Q: The target is a Burkholderiaceae protein containing a spore coat protein U domain, and the binder is a 92-residue miniprotein.

Target: MRIFESGRSAFKTLLVSSFLLLGLAGFATQASAQAVVCSGTETGTFNPPLTNTQQNLQITVSASYSPCLVTGVSGITSASVNNQFVRDYACQTLLGGGPGTRVFIWSNGQSSTFSYTATTNSVGGNVVSTLTGNISAGLFQGQSAVVVVTLTSISQADFLTACAGSGITSVSGPTELTILPPL

Starting binder: DEEVEELFKLFEKIFKRQLRIQKDSVKEMKKKGASKKSLEEAKKEFESYYALHLEPGFVILSSSSSPSSLSSFLYFKDSLKSIWEEFLKTLE

Predicted structure:
Amino acid sequence: MRIFESGRSAFKTLLVSSFLLLGLAGFATQASAQAVVCSGTETGTFNPPLTNTQQNLQITVSASYSPCLVTGVSGITSASVNNQFVRDYACQTLLGGGPGTRVFIWSNGQSSTFSYTATTNSVGGNVVSTLTGNISAGLFQGQSAVVVVTLTSISQADFLTACAGSGITSVSGPTELTILPPL
Amino acid sequence: DEEVEELFKLFEKIFKRQLRIQKDSVKEMKKKGASKKSLEEAKKEFESYYALHLEPGFVILSSSSSPSSLSSFLYFKDSLKSIWEEFLKTLE
Repeated sequence: MRIFESGRSAFKTLLVSSFLLLGLAGFATQASAQAVVCSGTETGTFNPPLTNTQQNLQITVSASYSPCLVTGVSGITSASVNNQFVRDYACQTLLGGGPGTRVFIWSNGQSSTFSYTATTNSVGGNVVSTLTGNISAGLFQGQSAVVVVTLTSISQADFLTACAGSGITSVSGPTELTILPPL
Repeated sequence: DEEVEELFKLFEKIFKRQLRIQKDSVKEMKKKGASKKSLEEAKKEFESYYALHLEPGFVILSSSSSPSSLSSFLYFKDSLKSIWEEFLKTLE
């Protein structure tokens, strides 16, 4: 059993090593992290309309992020998402969340692939989708990211009513993107 | 450091936008006769959103070597707390 008193003995060793590393890192203070915060709007569309009946839908997801504030990378002030796919889908599929990917196109022409799990709050006054995951390719690869989408175009109650009726052709609302610095 | 300060300002702006949305949602729920249970669920939703902004703020601070980043974070944290308290008043 190795319940190290690793905290105390290693702590003293780490403190000495940290002073030496901090001395060297003092000349490379640009090790400050690349972090991203963006504000924007997202729109999803469904054809045929999204209902409680699972069927093959053409789905679009488009988002515009402006402004974006990025530390440690110059030339990024905005981003966009334009994703289209075909999938068996019903209102319960959207409300249930699950794995997904999307690509951010940055204003400097570079891109990032975001691999995430969506969690959708189906309770309260708004449908809020939270995408949590990491950048799996491109700029910021390896960094954790979160997207929040608040679908203000339709209340949760009206969403559920439309699901049982003629369906939903589009949803939209404010969104935000956060990319955490690497650790 | 000026980059980190501006980033926290955008975070605050985003959180204020969400406050306006959630206050309007709560007012509509009350207008339609929402139960205490529904209002408590709205509270939990906004509380989760508050945590989603505070936690990244800590990570961004931890990766900064500047004293002004601490000042910016403390201002941001106090602002988020104030906004959270304003939301709680809407639930009353």

Where do they meet?

A: Two binder helices lie across the target's strands and adjoining loops. Helix 1 runs from target Thr71 and Val37 past Ser39 to Thr150 and Pro174. Helix 2 runs from target Val123 and Asn121 past Glu176 to Leu180 and Pro181. All structures and binding effects here are predicted, not measured.

Q: The first step mutates binder Glu41 to Phe and His53 to Asn. Is that tighter or looser than the incumbent, the best design so far?

A: Much looser, by prediction. On helix 2, Glu41 rests against target Val123 and His53 hydrogen-bonds to target Glu176. The shorter Asn may fall short of that carboxylate, but the variant has no reliable pose, and neither mutation can be singled out.

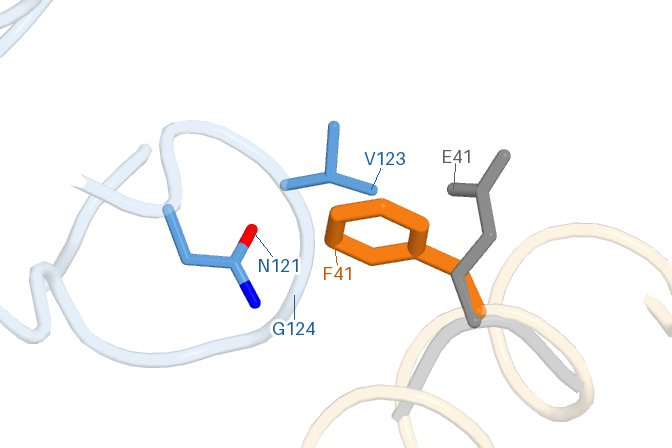
Binder Glu41 to Phe is overlaid on the incumbent's pose near target Asn121 and Val123, with the old side chain gray, the new orange and target residues blue. In every panel, a dashed line is a polar contact in that particular model; the text follows the consensus of the predictions, so the two can differ.

Q: Does changing binder Glu6 to Asp and Ile60 to Thr weaken or strengthen the grip?

A: It weakens the predicted grip greatly, leaving the placement uncertain. Glu6 only grazes target Leu69, while Ile60 packs against target Ala35 and Pro181. A smaller, polar Thr may suit that nonpolar patch poorly, though Asp6 could also contribute.

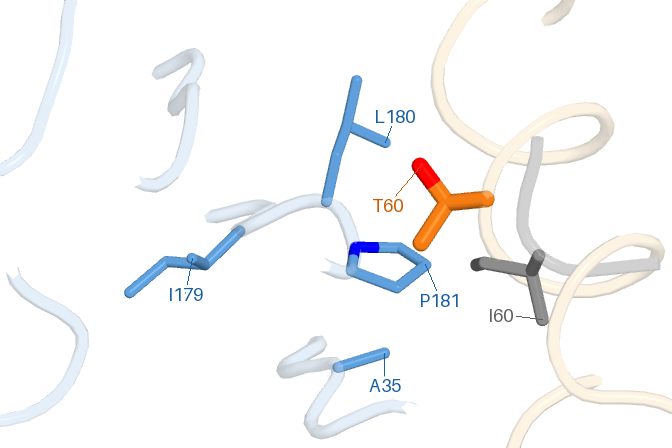
Binder Ile60 to Thr is overlaid near target Ala35 and Pro181.

Q: I only have budget for improvements. Does binder Gln22 to Glu with Glu45 to Arg qualify?

A: It doesn't; computed binding falls sharply. Gln22 skims target Asn126, Val128 and Thr150, and Glu45 lies against target Asn121. Both mutations change charge beside uncharged residues, but without a dependable pose the cause stays open.

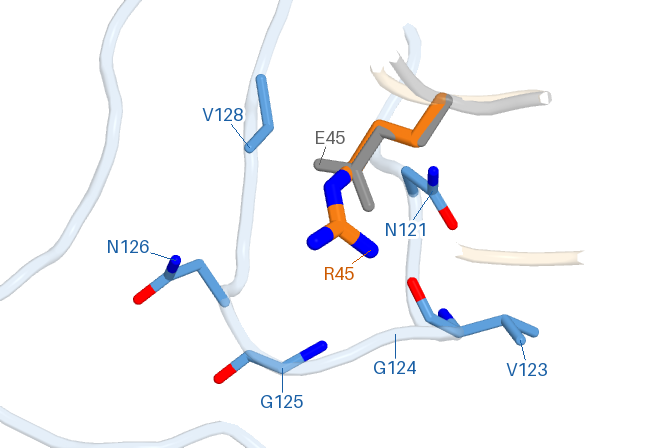
Binder Glu45 to Arg is overlaid near target Asn121, Asn126 and Val128.

Q: Is the binder tighter or looser with Leu10 to Tyr and Glu45 to Asp?

A: Far looser in the model. Tyr10 keeps leucine's contacts with target Val37, Pro67 and Leu69 and adds hydrogen bonds to Ser39 and the Pro67 backbone. Asp45 hydrogen-bonds to target Asn121. However, binder Arg17 loses its bond to target Ser39 and its packing on Pro174, and binder Ile21 leaves target Thr152. The new bonds may come at the expense of more useful contacts.

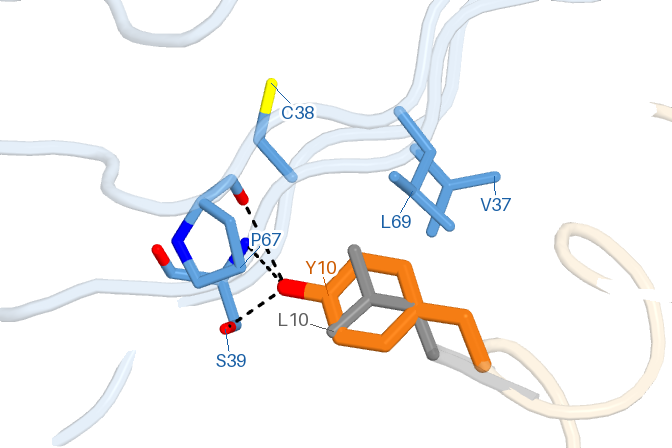
Binder Leu10 to Tyr is shown with target Val37, Ser39, Pro67 and Leu69.

Q: What do binder Ile14 to Gln and Glu45 to Ile do to the grip?

A: They are predicted to weaken it severely, and no trustworthy pose emerges. Ile14 packs against target Ser39 and Glu176, where flexible, polar Gln may fit less snugly. Ile45 would offer target Asn121 no side-chain hydrogen bond. Either could be responsible.

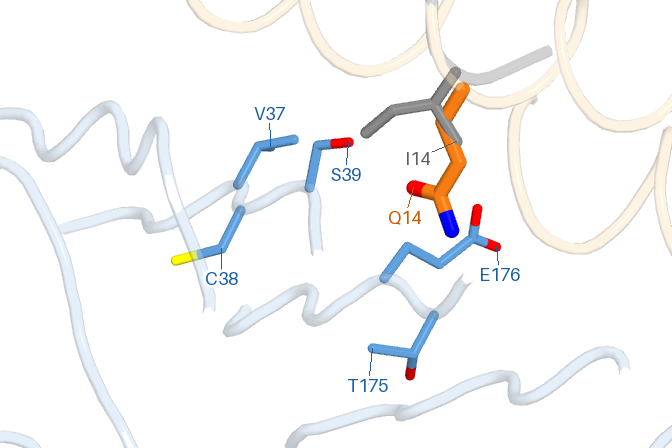
Binder Ile14 to Gln is overlaid near target Ser39 and Glu176.

Q: Does binder Glu41 to Asp alone qualify as an improvement?

A: No; predicted binding drops steeply. Asp keeps the charge but is one carbon shorter and hardly reaches target Val123. Binder Ser25 gains a bond to the target Gly124 backbone, while binder Ile21 and Val59 lose target Pro174 and Leu180, respectively. Reach appears to matter here.

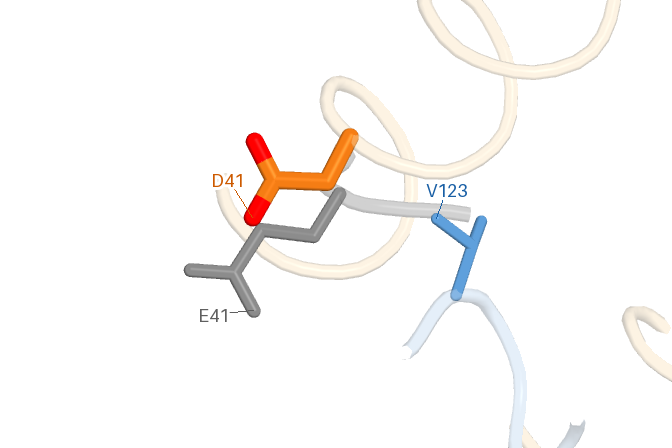
Binder Glu41 to Asp is shown beside target Val123.

Q: Is binder Ile60 to Leu tighter or looser?

A: Much looser, as modelled. Leu keeps target Pro181 but loses Ala35, and the pose shifts. Despite some new contacts, binder Glu3 loses its bond to target Gly72, binder Phe11 leaves target Thr178, and binder Glu41 leaves target Val123. Moving a branch point seems enough to reseat this incumbent.

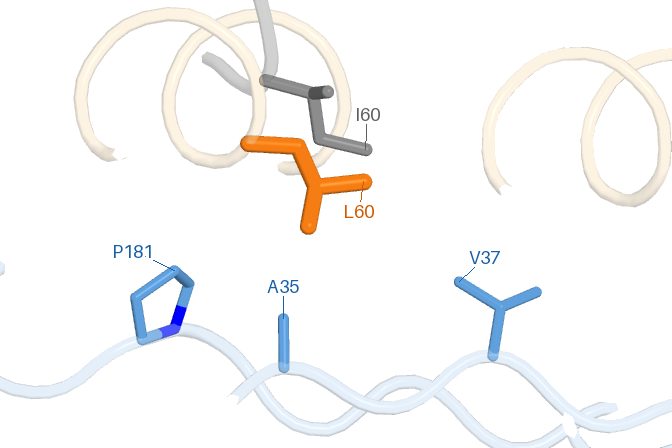
Binder Ile60 to Leu is shown with target Ala35, Val37 and Pro181.

Q: Does binder Phe11 to Tyr weaken or strengthen the hold?

A: It greatly weakens the computed hold. On helix 1, Phe11 spans target Val37 and Thr178, whereas Tyr keeps only Val37. The binder shifts, gaining contacts from helix 1 to target Val123 and Gly124 but losing those from helix 2 to Asn121 and Val123. The added hydroxyl may not fit the original seating.

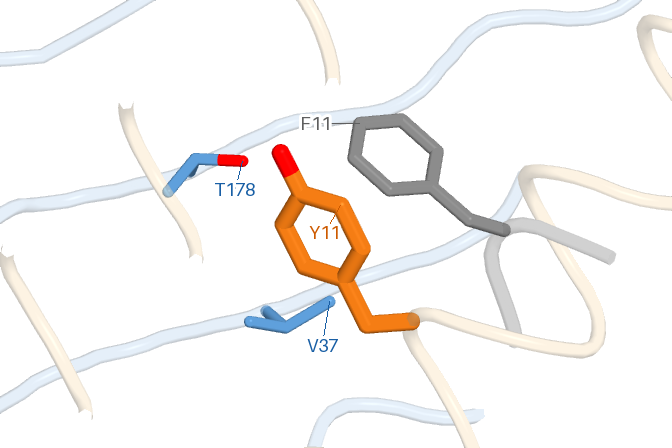
Binder Phe11 to Tyr is shown with target Val37 and Thr178.

Q: Would binder Glu6 to Asp with Arg17 to Trp earn a place in the budget?

A: It wouldn't; expected binding is far lower, with no settled pose. Arg17 hydrogen-bonds to target Ser39 and the Thr175 backbone while lying against Pro174. Trp probably cannot reproduce those bonds, though Asp6 is again a possible contributor.

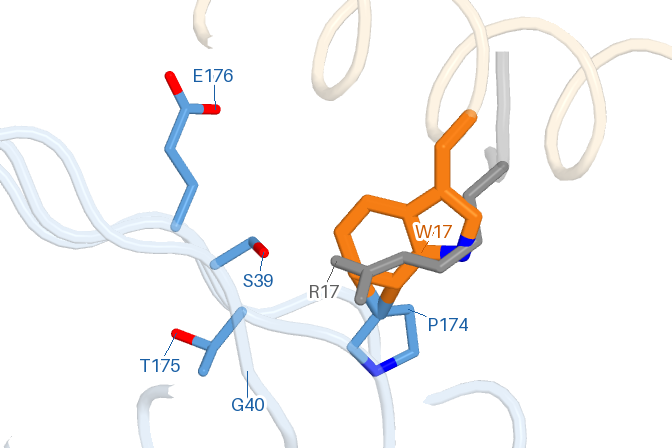
Binder Arg17 to Trp is shown with target Ser39, Pro174 and Thr175.

Q: Is the next step, binder Leu7 to Tyr and Gln18 to Gly, tighter or looser?

A: The prediction is far looser, and the placement is unresolved. Leu7 sits against target Ala35 and Val37, where Tyr may be too bulky. Gly removes the side chain that hydrogen-bonds to target Thr150 and tends to destabilize helices. These effects cannot be separated.

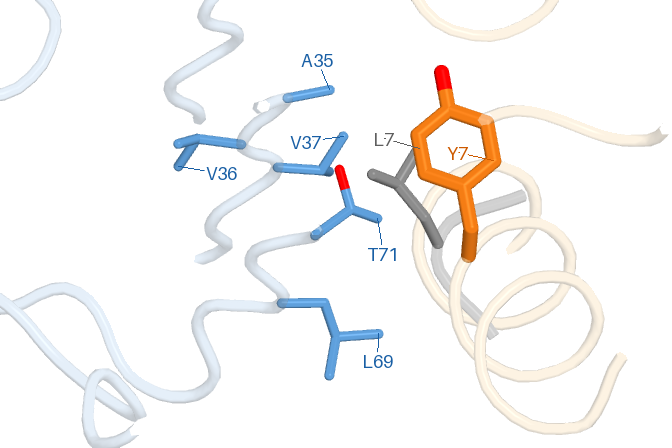
Binder Leu7 to Tyr is overlaid near target Ala35, Val37 and Thr71.

Q: Does binder Glu45 to Gln weaken or strengthen the grip?

A: It strengthens the predicted grip and becomes the incumbent. Gln keeps the packing against target Asn121 and adds Val128, although binder Val59 loses target Leu180. A neutral amide of the same length plausibly suits this uncharged patch. Arg, Asp and Ile lack that combination, but each comes with a second mutation, which blurs the comparison.

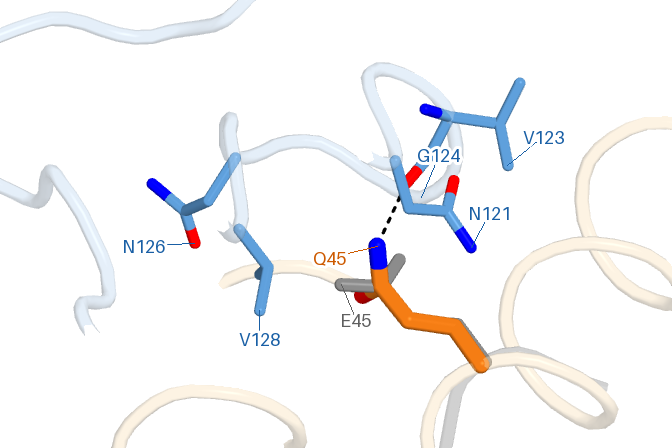
Binder Glu45 to Gln is shown with target Asn121, Asn126 and Val128.

Q: With Gln45 carried forward, do binder Pro56 to Ile and Ser63 to Ala qualify?

A: They do; modelled binding rises, and both join the incumbent. Ile56 covers target Thr178 and Leu180, as Pro does, and Ala63 keeps target Pro181. Binder Val59 regains target Leu180, binder Gln45 gains a bond to the target Asn121 backbone, and binder Ile60 loses its packing on target Ala35 and Pro181. Replacing proline and adding alanine may both steady helix 2, but neither can take sole credit.

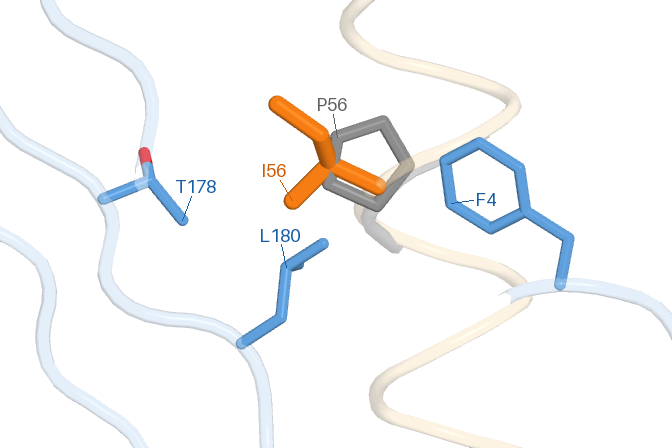
Binder Pro56 to Ile is shown with target Thr178 and Leu180.

Q: Against that incumbent, is binder Val4 to Met with Glu6 to Lys tighter or looser?

A: Neither; predicted affinity is about the same, so the incumbent stays. Before and after, these positions merely brush target Thr71 and Leu69, which may explain the tolerance. Binder Ile56 gains target Val146, while binder Phe11 loses target Thr178.

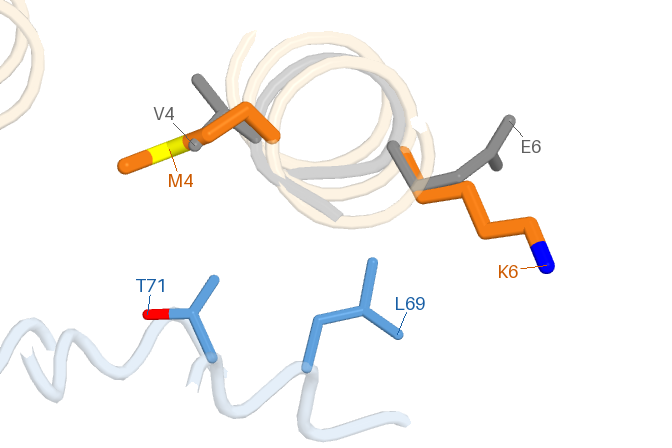
Binder Val4 to Met and Glu6 to Lys are shown with target Leu69 and Thr71.

Q: Does binder Val4 to Met with Ile60 to Leu weaken or strengthen the grip?

A: Neither; the computed grip is essentially unchanged, and the pair is not kept. Met4 remains marginal at target Thr71, while Leu60 packs against target Pro181, which Ile60 now scarcely reaches. The same Leu is costly in the starting design, so its effect seems to depend on the surrounding sequence.

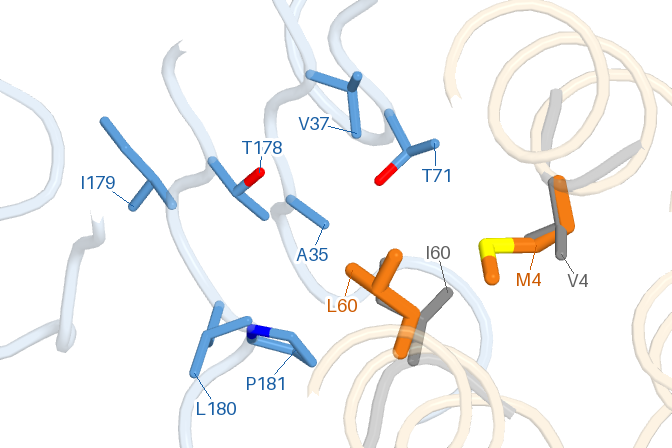
Binder Ile60 to Leu and Val4 to Met are shown with target Ala35, Thr71 and Pro181.

Q: Does binder Gln18 to Arg merit the budget?

A: It doesn't; predicted binding falls a long way, with no credible pose. Gln18 hydrogen-bonds to target Thr150, and a longer, charged side chain probably fits that spot poorly.

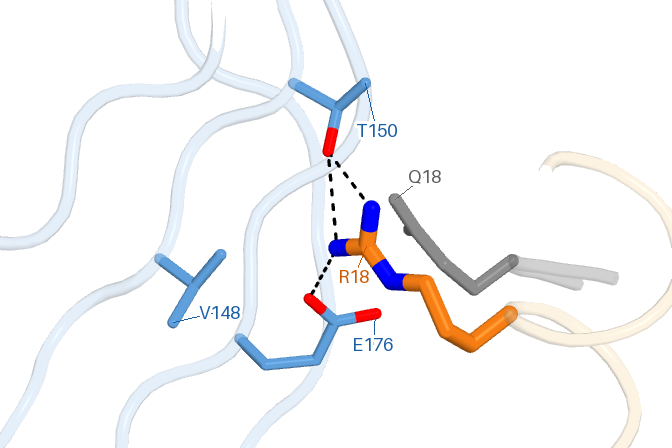
Binder Gln18 to Arg is shown with target Val148, Thr150 and Glu176.

Q: Is binder Arg17 to His tighter or looser?

A: Much looser by prediction, and its placement is unreliable. In the incumbent, Arg17 bonds to target Ser39 and the Gly40 and Thr175 backbones, and rests on Pro174. His is shorter and has fewer hydrogen-bond donors, so it likely cannot bridge them.

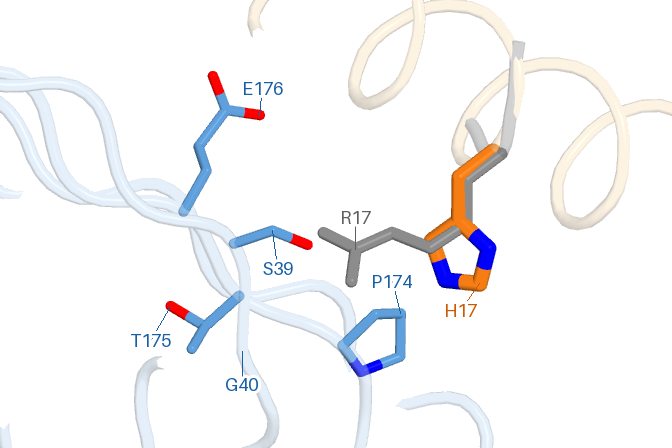
Binder Arg17 to His is overlaid near target Ser39, Gly40, Pro174 and Thr175.

Q: Which design is best overall?

A: The one carrying Glu45 to Gln, Pro56 to Ile and Ser63 to Ala. It is predicted to bind far better than the start, with a confidently modelled interface.

Final binder: DEEVEELFKLFEKIFKRQLRIQKDSVKEMKKKGASKKSLEEAKKQFESYYALHLEIGFVILSASSSPSSLSSFLYFKDSLKSIWEEFLKTLE

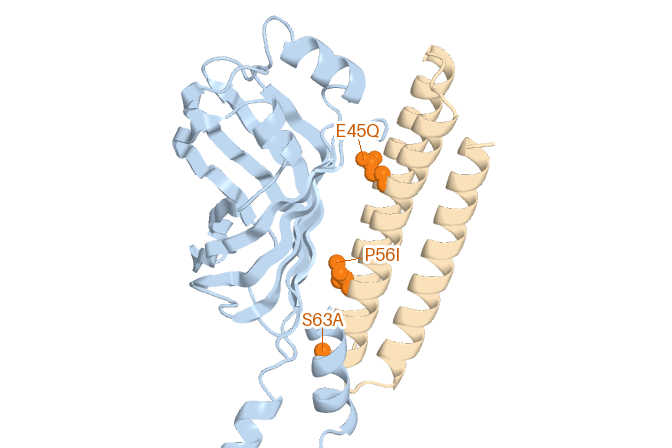
The final complex shows the target pale blue and the binder pale orange, with binder Gln45, Ile56 and Ala63 as orange spheres.

Q: What does this target want from a binder?

A: The predictions favor well-matched polar side chains in the middle: binder Arg17 for target Ser39 and nearby backbone, Gln18 for target Thr150, and Gln45 for target Asn121, Asn126 and Val128. Binder Tyr49 and His53 both bond to target Glu176, though neither is tested alone.

Around these, they favor nonpolar packing: binder Leu7, Leu10 and Phe11 around target Val37, Ile14 and Ile21 further along helix 1, and Ile56, Val59 and Ala63 over target Thr178, Leu180 and Pro181.

On the binder, they argue against shortening Arg17 or Glu41, putting Arg at 18, or adding a hydroxyl to Phe11. Position 4 looks tolerant, while Leu at 60 depends on context, so even conservative swaps need checking in the design that will carry them.